The surface this binder covers is built mostly from two helices of the target and the loops beside them. It has a water-repelling middle, rich in leucine and alanine, with charged and polar side chains around the rim. The target is a DUF982 domain-containing protein from Phyllobacteriaceae, possibly a single domain of it, and the binder is a 93-residue minibinder. All structures and binding outcomes here come from computation, not from experiment.

Target sequence: MTGLIRFERPVVVQVSRRSSERIVFDVNDAAAILLRDLHHETDKRRIAMDTCLQVLRGKTHPPAARRAFVAAALEARILRGD

Starting binder: SSSDDELDEKIFELFEKLQKLIRKVEEAEENEDGEVSLEELAEEFEELFEDFKEIFAESSDSGGSDSDRAVYLFLMNIFDDIYERIEELMRRQ

Folding the sequences together gives this model.
């Protein structure tokens, strides 16, 4: 089931300098990071979470969520590879 | 359908409330002085979990879809995580 929402290419993030890098394979991974690990409420974070939920609801496709998540991760300075 | 849009709105509202609850849990984990009431956290969790159950009970009645199941399972994992974290805080306090 989660495989239907996989990103075409994973995203690599590091949520803190003390944690290991995490590989984000799909919309569920991204949504969990947005919810749990990005503490600042920004427009990009809100857009990314909305888009992830739209994918989970079947209303849009994973590439849109990937782009929005990358933008939010870059803003939060946790992006390591996309 | 109009019922599908209403479900989306309820899910988005639940998500925003979960974000706030998670931040309160994190504050409690980082600050042992107890500025955050663990009893209030447990009450907020119970209220949100009841909201979650009501939302998806309605969806189940209308013949659940794969997308409904995907969101349900995602949210269940989040609620399980929060529950375990609050329980651990209460045991350690």
């Amino acid at each position: 089931m989660t495989g239907l929402i996989r990103f075409e290419r994973p995203v690599v993030v590091q949520v803190s300098r003390r944690s290991s890098e995490r590989i984000v394979f799909d919309v569920n991974d991204a949504a969990a990071i947005l919810l749990r690990d990005l503490h600042h409420e920004t427009d990009k974070r809100r857009i990314a979470m909305d888009t992830c939920l739209q994918v989970l609801r079947g209303k849009t496709h994973p590439p849109a969520a990937r782009r929005a998540f990358v933008a939010a991760a870059l803003e939060a300075r946790i992006l390591r590879g996309d | 359908s109009s019922s599908d849009d209403e479900l989306d709105e309820k899910i988005f509202e639940l998500f925003e409330k979960l974000q706030k609850l998670i931040r309160k849990v994190e504050e409690a984990e980082e600050n042992e002085d107890g500025e955050v009431s663990l009893e209030e956290l447990a009450e907020e969790f119970e209220e949100l979990f009841e909201d979650f159950k009501e939302i998806f009970a309605e969806s189940s009645d209308s013949g659940g879809s794969d997308s409904d199941r995907a969101v349900y399972l995602f949210l269940m994992n989040i609620f399980d995580d929060i529950y375990e974290r609050i329980e651990e805080l209460m045991r350690r306090q």

The starting design meets the target with its first and third helices. On helix 1, the acidic D4, D5 and D8 form salt bridges with the target's R57 and K59. Further along, the binder's I11, F12 and F15 lie against target L53, and its Q19 and I22 reach target L35. From helix 3, V71, F74 and I78 cover the target's A31, A32, L35 and L56, among others. Each step makes one or more substitutions in the incumbent, the best design so far, and is judged against it.

## Step 1: position 70

A70->R makes the modelled interaction weaker. The alanine, on binder helix 3, only grazes the target's M1 and L56. Arginine reaches further, resting on target I5 and L56 and donating a hydrogen bond to the L56 backbone. Meanwhile, the binder's S67 loses its hydrogen bond to the backbone of target R57. That trade may be a poor one in this design, though the contacts alone do not settle it. The starting design remains the incumbent.

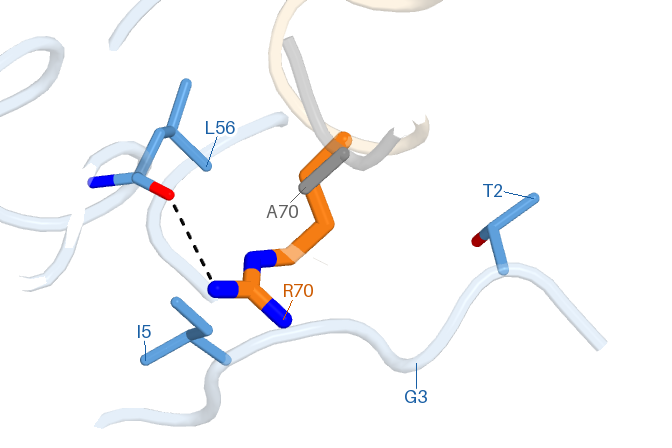
A70->R beside target T2, G3, I5 and L56, with the old side chain in gray, the new one in orange and the target's residues in blue. These views use one predicted model apiece and draw its polar contacts as dashes; only those that persist from model to model count as bonds in the text.

## Step 2: position 69

With R69->E, the modelled interaction stays about the same. Arginine and glutamate both just brush the target's M1, so reversing the charge at this spot on helix 3 probably has little to act on. The substitution is not kept.

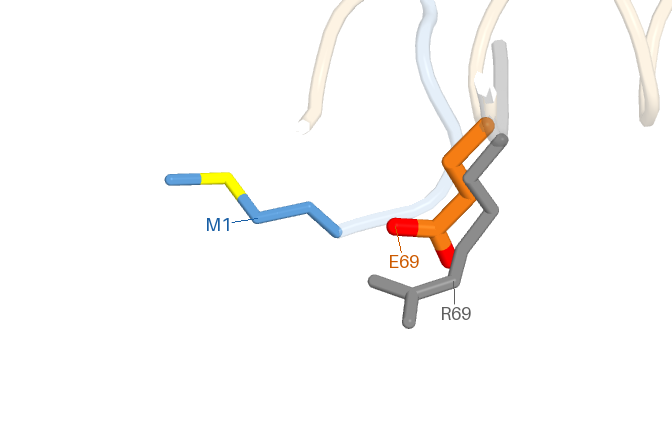
R69->E near target M1.

## Step 3: positions 15 and 81

F15->Y + D81->G leaves the modelled interaction essentially level. On helix 1, F15 lies on target M49 and L53. Tyrosine keeps the L53 contact and uses its hydroxyl to hydrogen bond with target D50. On helix 3, glycine gives up the salt bridge that D81 makes with target R36.

The binder also shifts its pose, with I11 and F12 gaining contact with target R57 while D4 and L7 lose theirs. Gains and losses may cancel, but the two substitutions cannot be judged separately. Neither is carried forward.

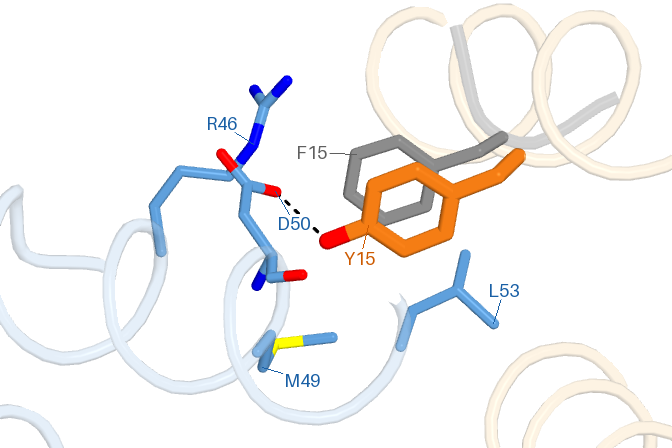
F15->Y with target R46, M49, D50 and L53, the old binder laid onto the new pose.

## Step 4: positions 4 and 69

After D4->Y + R69->F, the modelled interaction is much weaker. The binder's D4 pairs with both R57 and K59 on the target, whereas the uncharged tyrosine finds no stable partner. Phenylalanine at 69 makes no lasting contact either. The binder's L7 and S67 also let go of target R57, and a few new contacts along helix 1 do not make up for the losses.

Since position 69 accepts glutamate in step 2, the missing salt bridges are the more likely cause, although an exposed phenylalanine could carry its own cost. The incumbent stands.

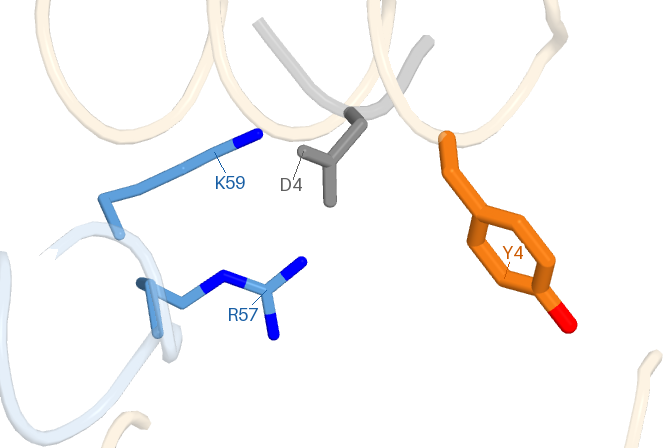
D4->Y beside target R57 and K59.

## Step 5: position 19

Q19->F strengthens the modelled interaction. The glutamine, on helix 1, touches only target L35. Phenylalanine keeps that contact and extends to R45 and the loop residues L38, H39, H40 and E41. A broad, rigid ring seems well suited to this corner between the target's helices, where it can cover both leucines and the carbon-rich parts of the polar residues.

Nearby, the binder's E16 gains a salt bridge with target R45 and its F12 settles on target M49 and D50, while its F74 loses touch with target L56. This design becomes the incumbent.

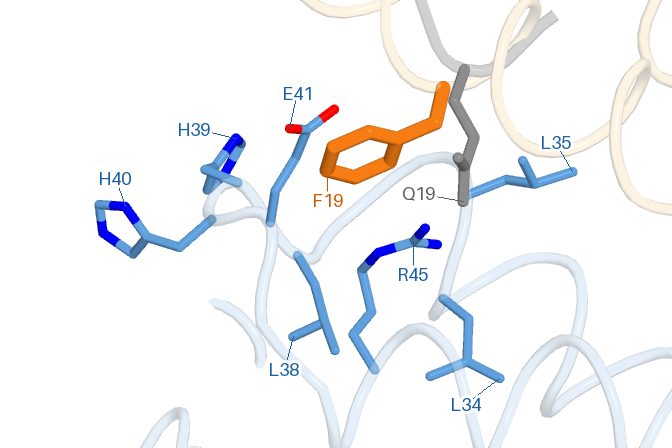
Q19->F among target L34, L35, L38, H39, H40, E41 and R45.

## Step 6: position 22

I22->V brings no real change in the modelled interaction. Isoleucine sits against target L35, and valine, one carbon shorter, barely reaches L35 and R36. The binder's L18 picks up contact with L35 and its I78 with R36, while S67 loses its backbone hydrogen bond to target R57. The neighbours may be compensating for the smaller side chain. Isoleucine stays.

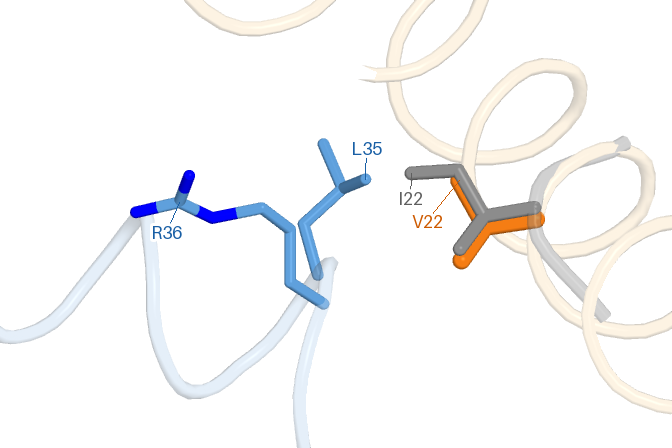
I22->V next to target L35 and R36.

## Step 7: position 66

The modelled interaction holds steady with D66->T. The aspartate, on helix 3, has no consistent contact with the target, while threonine leans on target M1. Elsewhere the binder's E16 comes away from target R46. Chain ends are often mobile, so touching the target's first residue may be worth little. The incumbent is unchanged.

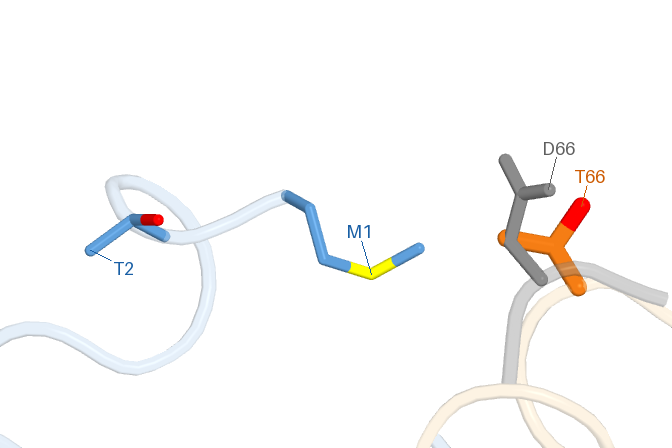
D66->T near target M1 and T2.

## Step 8: position 5

D5->W weakens the modelled interaction. The aspartate, near the start of helix 1, forms a salt bridge with target K59. Tryptophan cannot replace that charge pair and finds nothing to rest on, and the binder's F12 also loses contact with target M49. This positively charged edge appears to suit an acid better than a large ring, so D5 is retained.

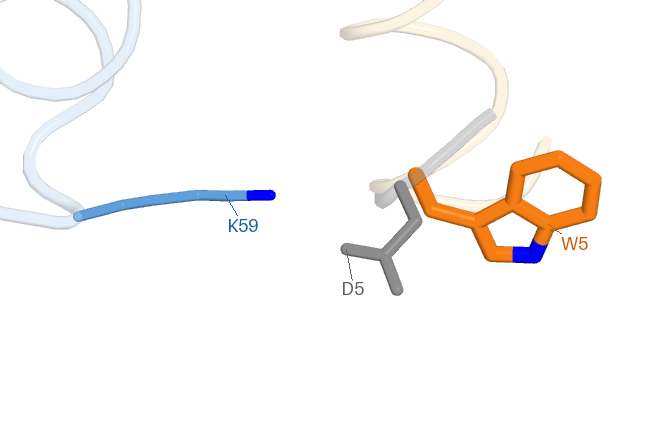
D5->W beside target K59.

## Step 9: positions 23 and 71

With R23->K + V71->I, the modelled interaction becomes far weaker. In the incumbent, R23 on helix 1 lies against target H39 and hydrogen bonds to the backbone of L35, R36 and L38, where a target helix ends. Arginine's flat, branched tip can serve several backbone oxygens at once. Lysine keeps the positive charge but makes none of these bonds, touching target E41 instead.

On helix 3, V71 contacts target L53, L56 and R57, and the larger isoleucine keeps only the last two. The binder's E16 also loses its salt bridge with target R45. The lost hydrogen bonds are a plausible cause, but neither substitution is tried alone. Both are dropped.

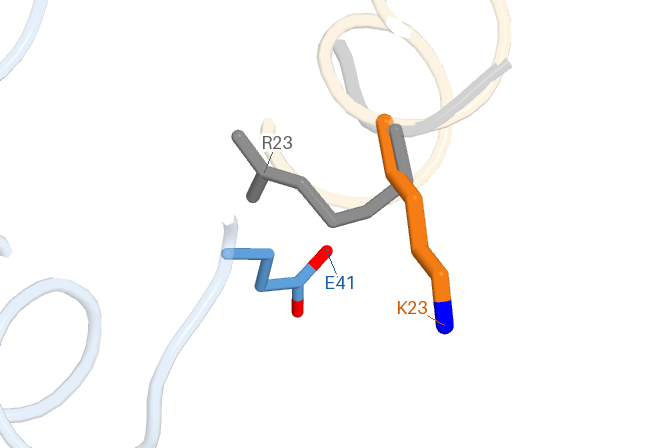
R23->K with target E41, the old binder laid onto the new pose.

## Step 10: position 7

L7->F gives a stronger modelled interaction. Leucine and phenylalanine, on helix 1, both lie against target R57, so the partner is the same. An aromatic ring offers arginine a wider, flatter face and can attract its positive charge, which may explain the gain.

The binder's S67 now hydrogen bonds to the side chain of R57 in place of its backbone, and its F15 gains contact with target L35. The new incumbent carries both F7 and F19.

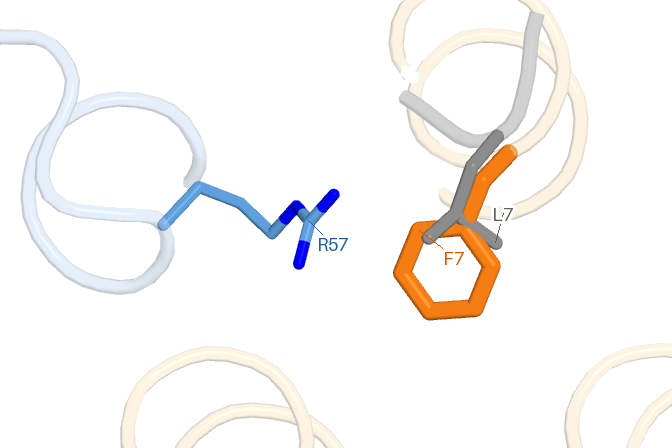
L7->F against target R57.

## Step 11: positions 19 and 74

F19->V + F74->W weakens the modelled interaction sharply. In the incumbent, F19 fills the corner around target L35, H39 and R45, while F74 on helix 3 covers target A31, A32 and L35. The variant cannot be placed on the target with confidence, so there are no reliable new contacts to read.

Valine may leave the corner underfilled, and tryptophan may be too bulky over the two alanines, but the pair does not reveal which matters more. Both phenylalanines stay.

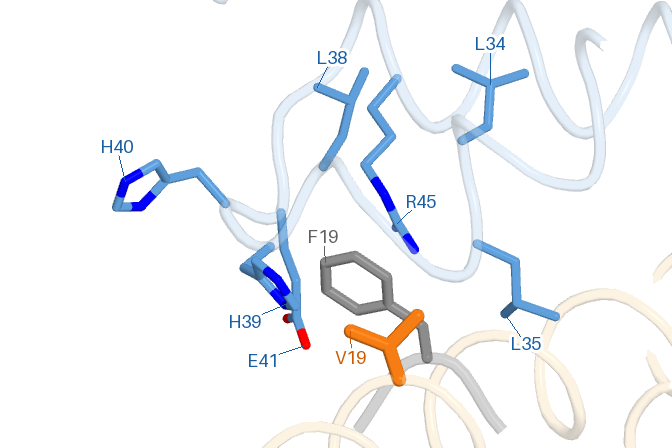
F19->V with target L34, L35, L38, H39, H40, E41 and R45.

## Step 12: positions 68 and 70

The modelled interaction gets stronger with D68->I + A70->R. On helix 3, D68 gives up its salt bridge with target R57, and the isoleucine makes only glancing contact there. Where alanine hardly meets target L56, R70 lies on I5 and L56 and hydrogen bonds to the L56 backbone. The binder's F74 and I78 gain contacts with target N28 and A32 respectively, while D4 loses its bridge to target K59 and F15 leaves target L35.

A70->R makes these same contacts in step 1, where the modelled interaction weakens. This time the S67 backbone bond is already gone, so the arginine may have less to disrupt. The difference could also come from I68 or from the phenylalanines at 7 and 19. Both substitutions join the incumbent, with the credit unresolved.

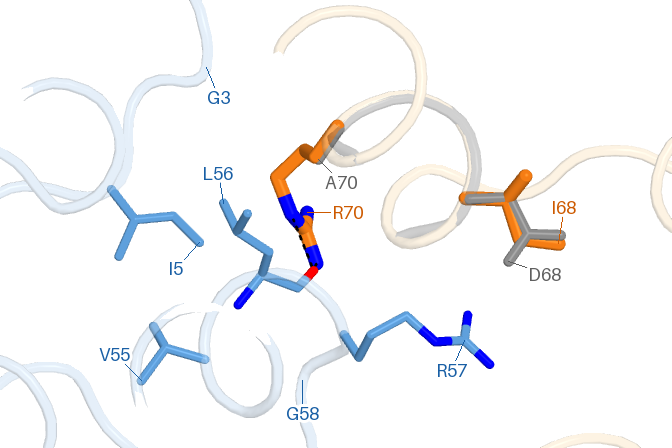
D68->I + A70->R with target G3, I5, V55, L56, R57 and G58.

## Step 13: position 20

K20->H makes little difference to the modelled interaction. The lysine on helix 1 skims target E41, and histidine sits more closely against it. Trading a positive charge near a glutamate for a little more contact may be an even exchange. Lysine is kept.

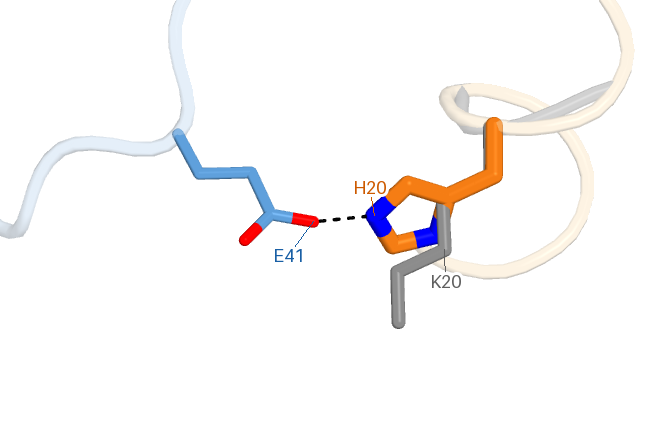
K20->H beside target E41.

## Step 14: position 12

F12->G leaves the modelled interaction much weaker. The phenylalanine spans target R46, M49 and D50, and glycine has no side chain to cover them. Glycine also tends to destabilize helices, which could add to the cost in helix 1.

The pose shifts, and the losses spread: the binder's D4 and F7 part from target R57, and its D5 from target K59. New contacts form, including a salt bridge between binder E16 and target R46, but evidently do not compensate. The incumbent keeps F12.

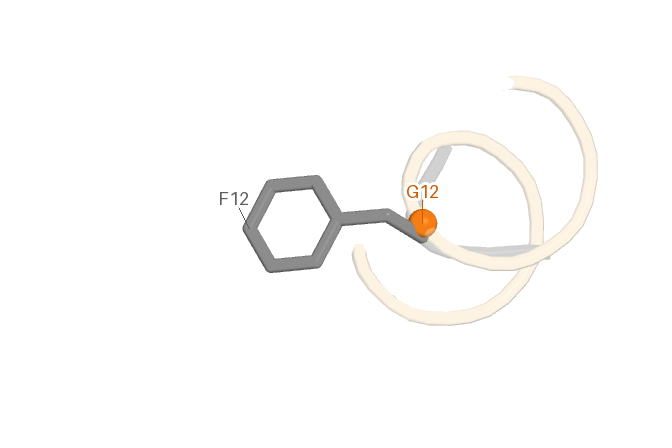
F12->G, with the old binder laid onto the new pose and no target residue near enough to be drawn.

## Step 15: position 73

For L73->N, the modelled interaction is about unchanged. Neither residue at this helix 3 position has a persistent contact with the target, which probably explains why a polar side chain does as well as a nonpolar one. The substitution is not adopted.

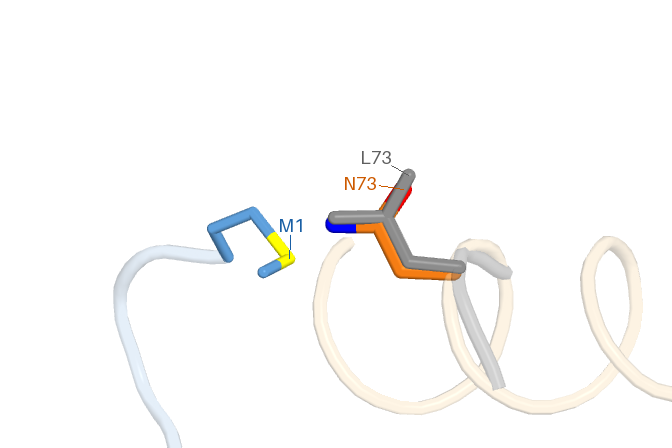
L73->N near target M1.

## Step 16: position 64

G64->E has no appreciable effect on the modelled interaction. The position lies in a binder loop, and neither glycine nor glutamate engages the target, so the added charge appears to have no partner. The incumbent stays as it is.

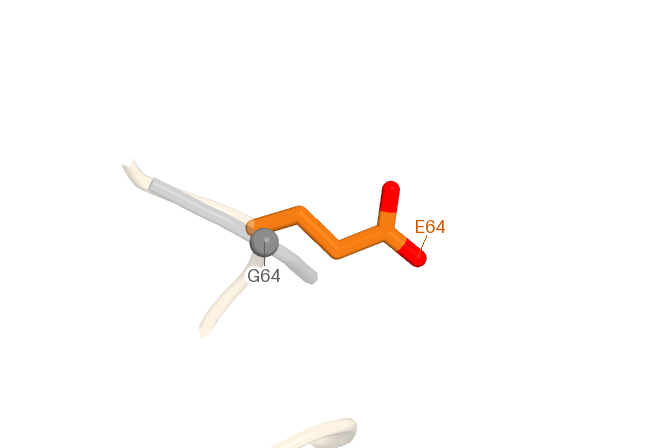
G64->E, with no target residue close enough to be drawn.

## What the target wants

The best design is the one from step 12, carrying L7->F + Q19->F + D68->I + A70->R. Its modelled interaction is far stronger than the starting design's, and its interface is predicted with confidence.

Final binder: SSSDDEFDEKIFELFEKLFKLIRKVEEAEENEDGEVSLEELAEEFEELFEDFKEIFAESSDSGGSDSIRRVYLFLMNIFDDIYERIEELMRRQ

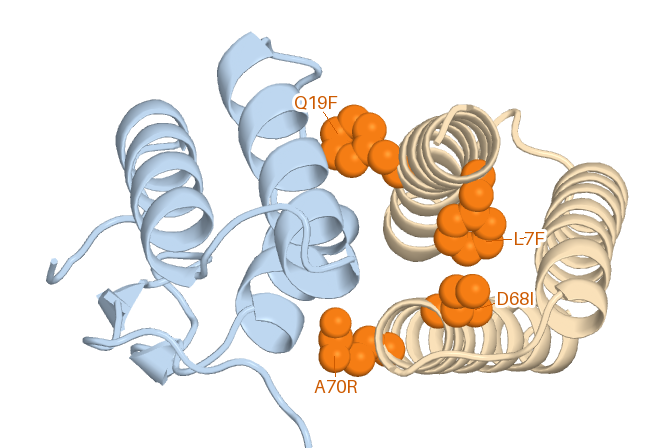
The whole final complex, with the target in pale blue, the binder in pale orange and the side chains that differ from the start as orange spheres.

The predictions favor a row of aromatic side chains along binder helix 1: F7 against target R57, F12 over target R46, M49 and D50, and F19 in the corner between target L35 and R45. Each is supported by a single substitution. The binder's I11, F15, V71, F74 and I78 complete the nonpolar cover over target L53, L56, L35 and the nearby alanines.

At the rim, the predictions favor acids facing target R57 and K59, most clearly at binder position 5 and probably at 4, with D8 alongside. They also point to arginine at binder position 23 for the target's backbone around L35 to L38, though that evidence comes from a paired change. R70 is favored only in the setting of I68, F7 and F19.

The changes to avoid, by these predictions, are stripping the ring from binder position 12, putting large rings in place of the acids at 4 and 5, and the seemingly mild pairs R23->K + V71->I and F19->V + F74->W. The substitutions tried alone at binder positions 20, 22, 64, 66, 69 and 73 offer little predicted gain or loss.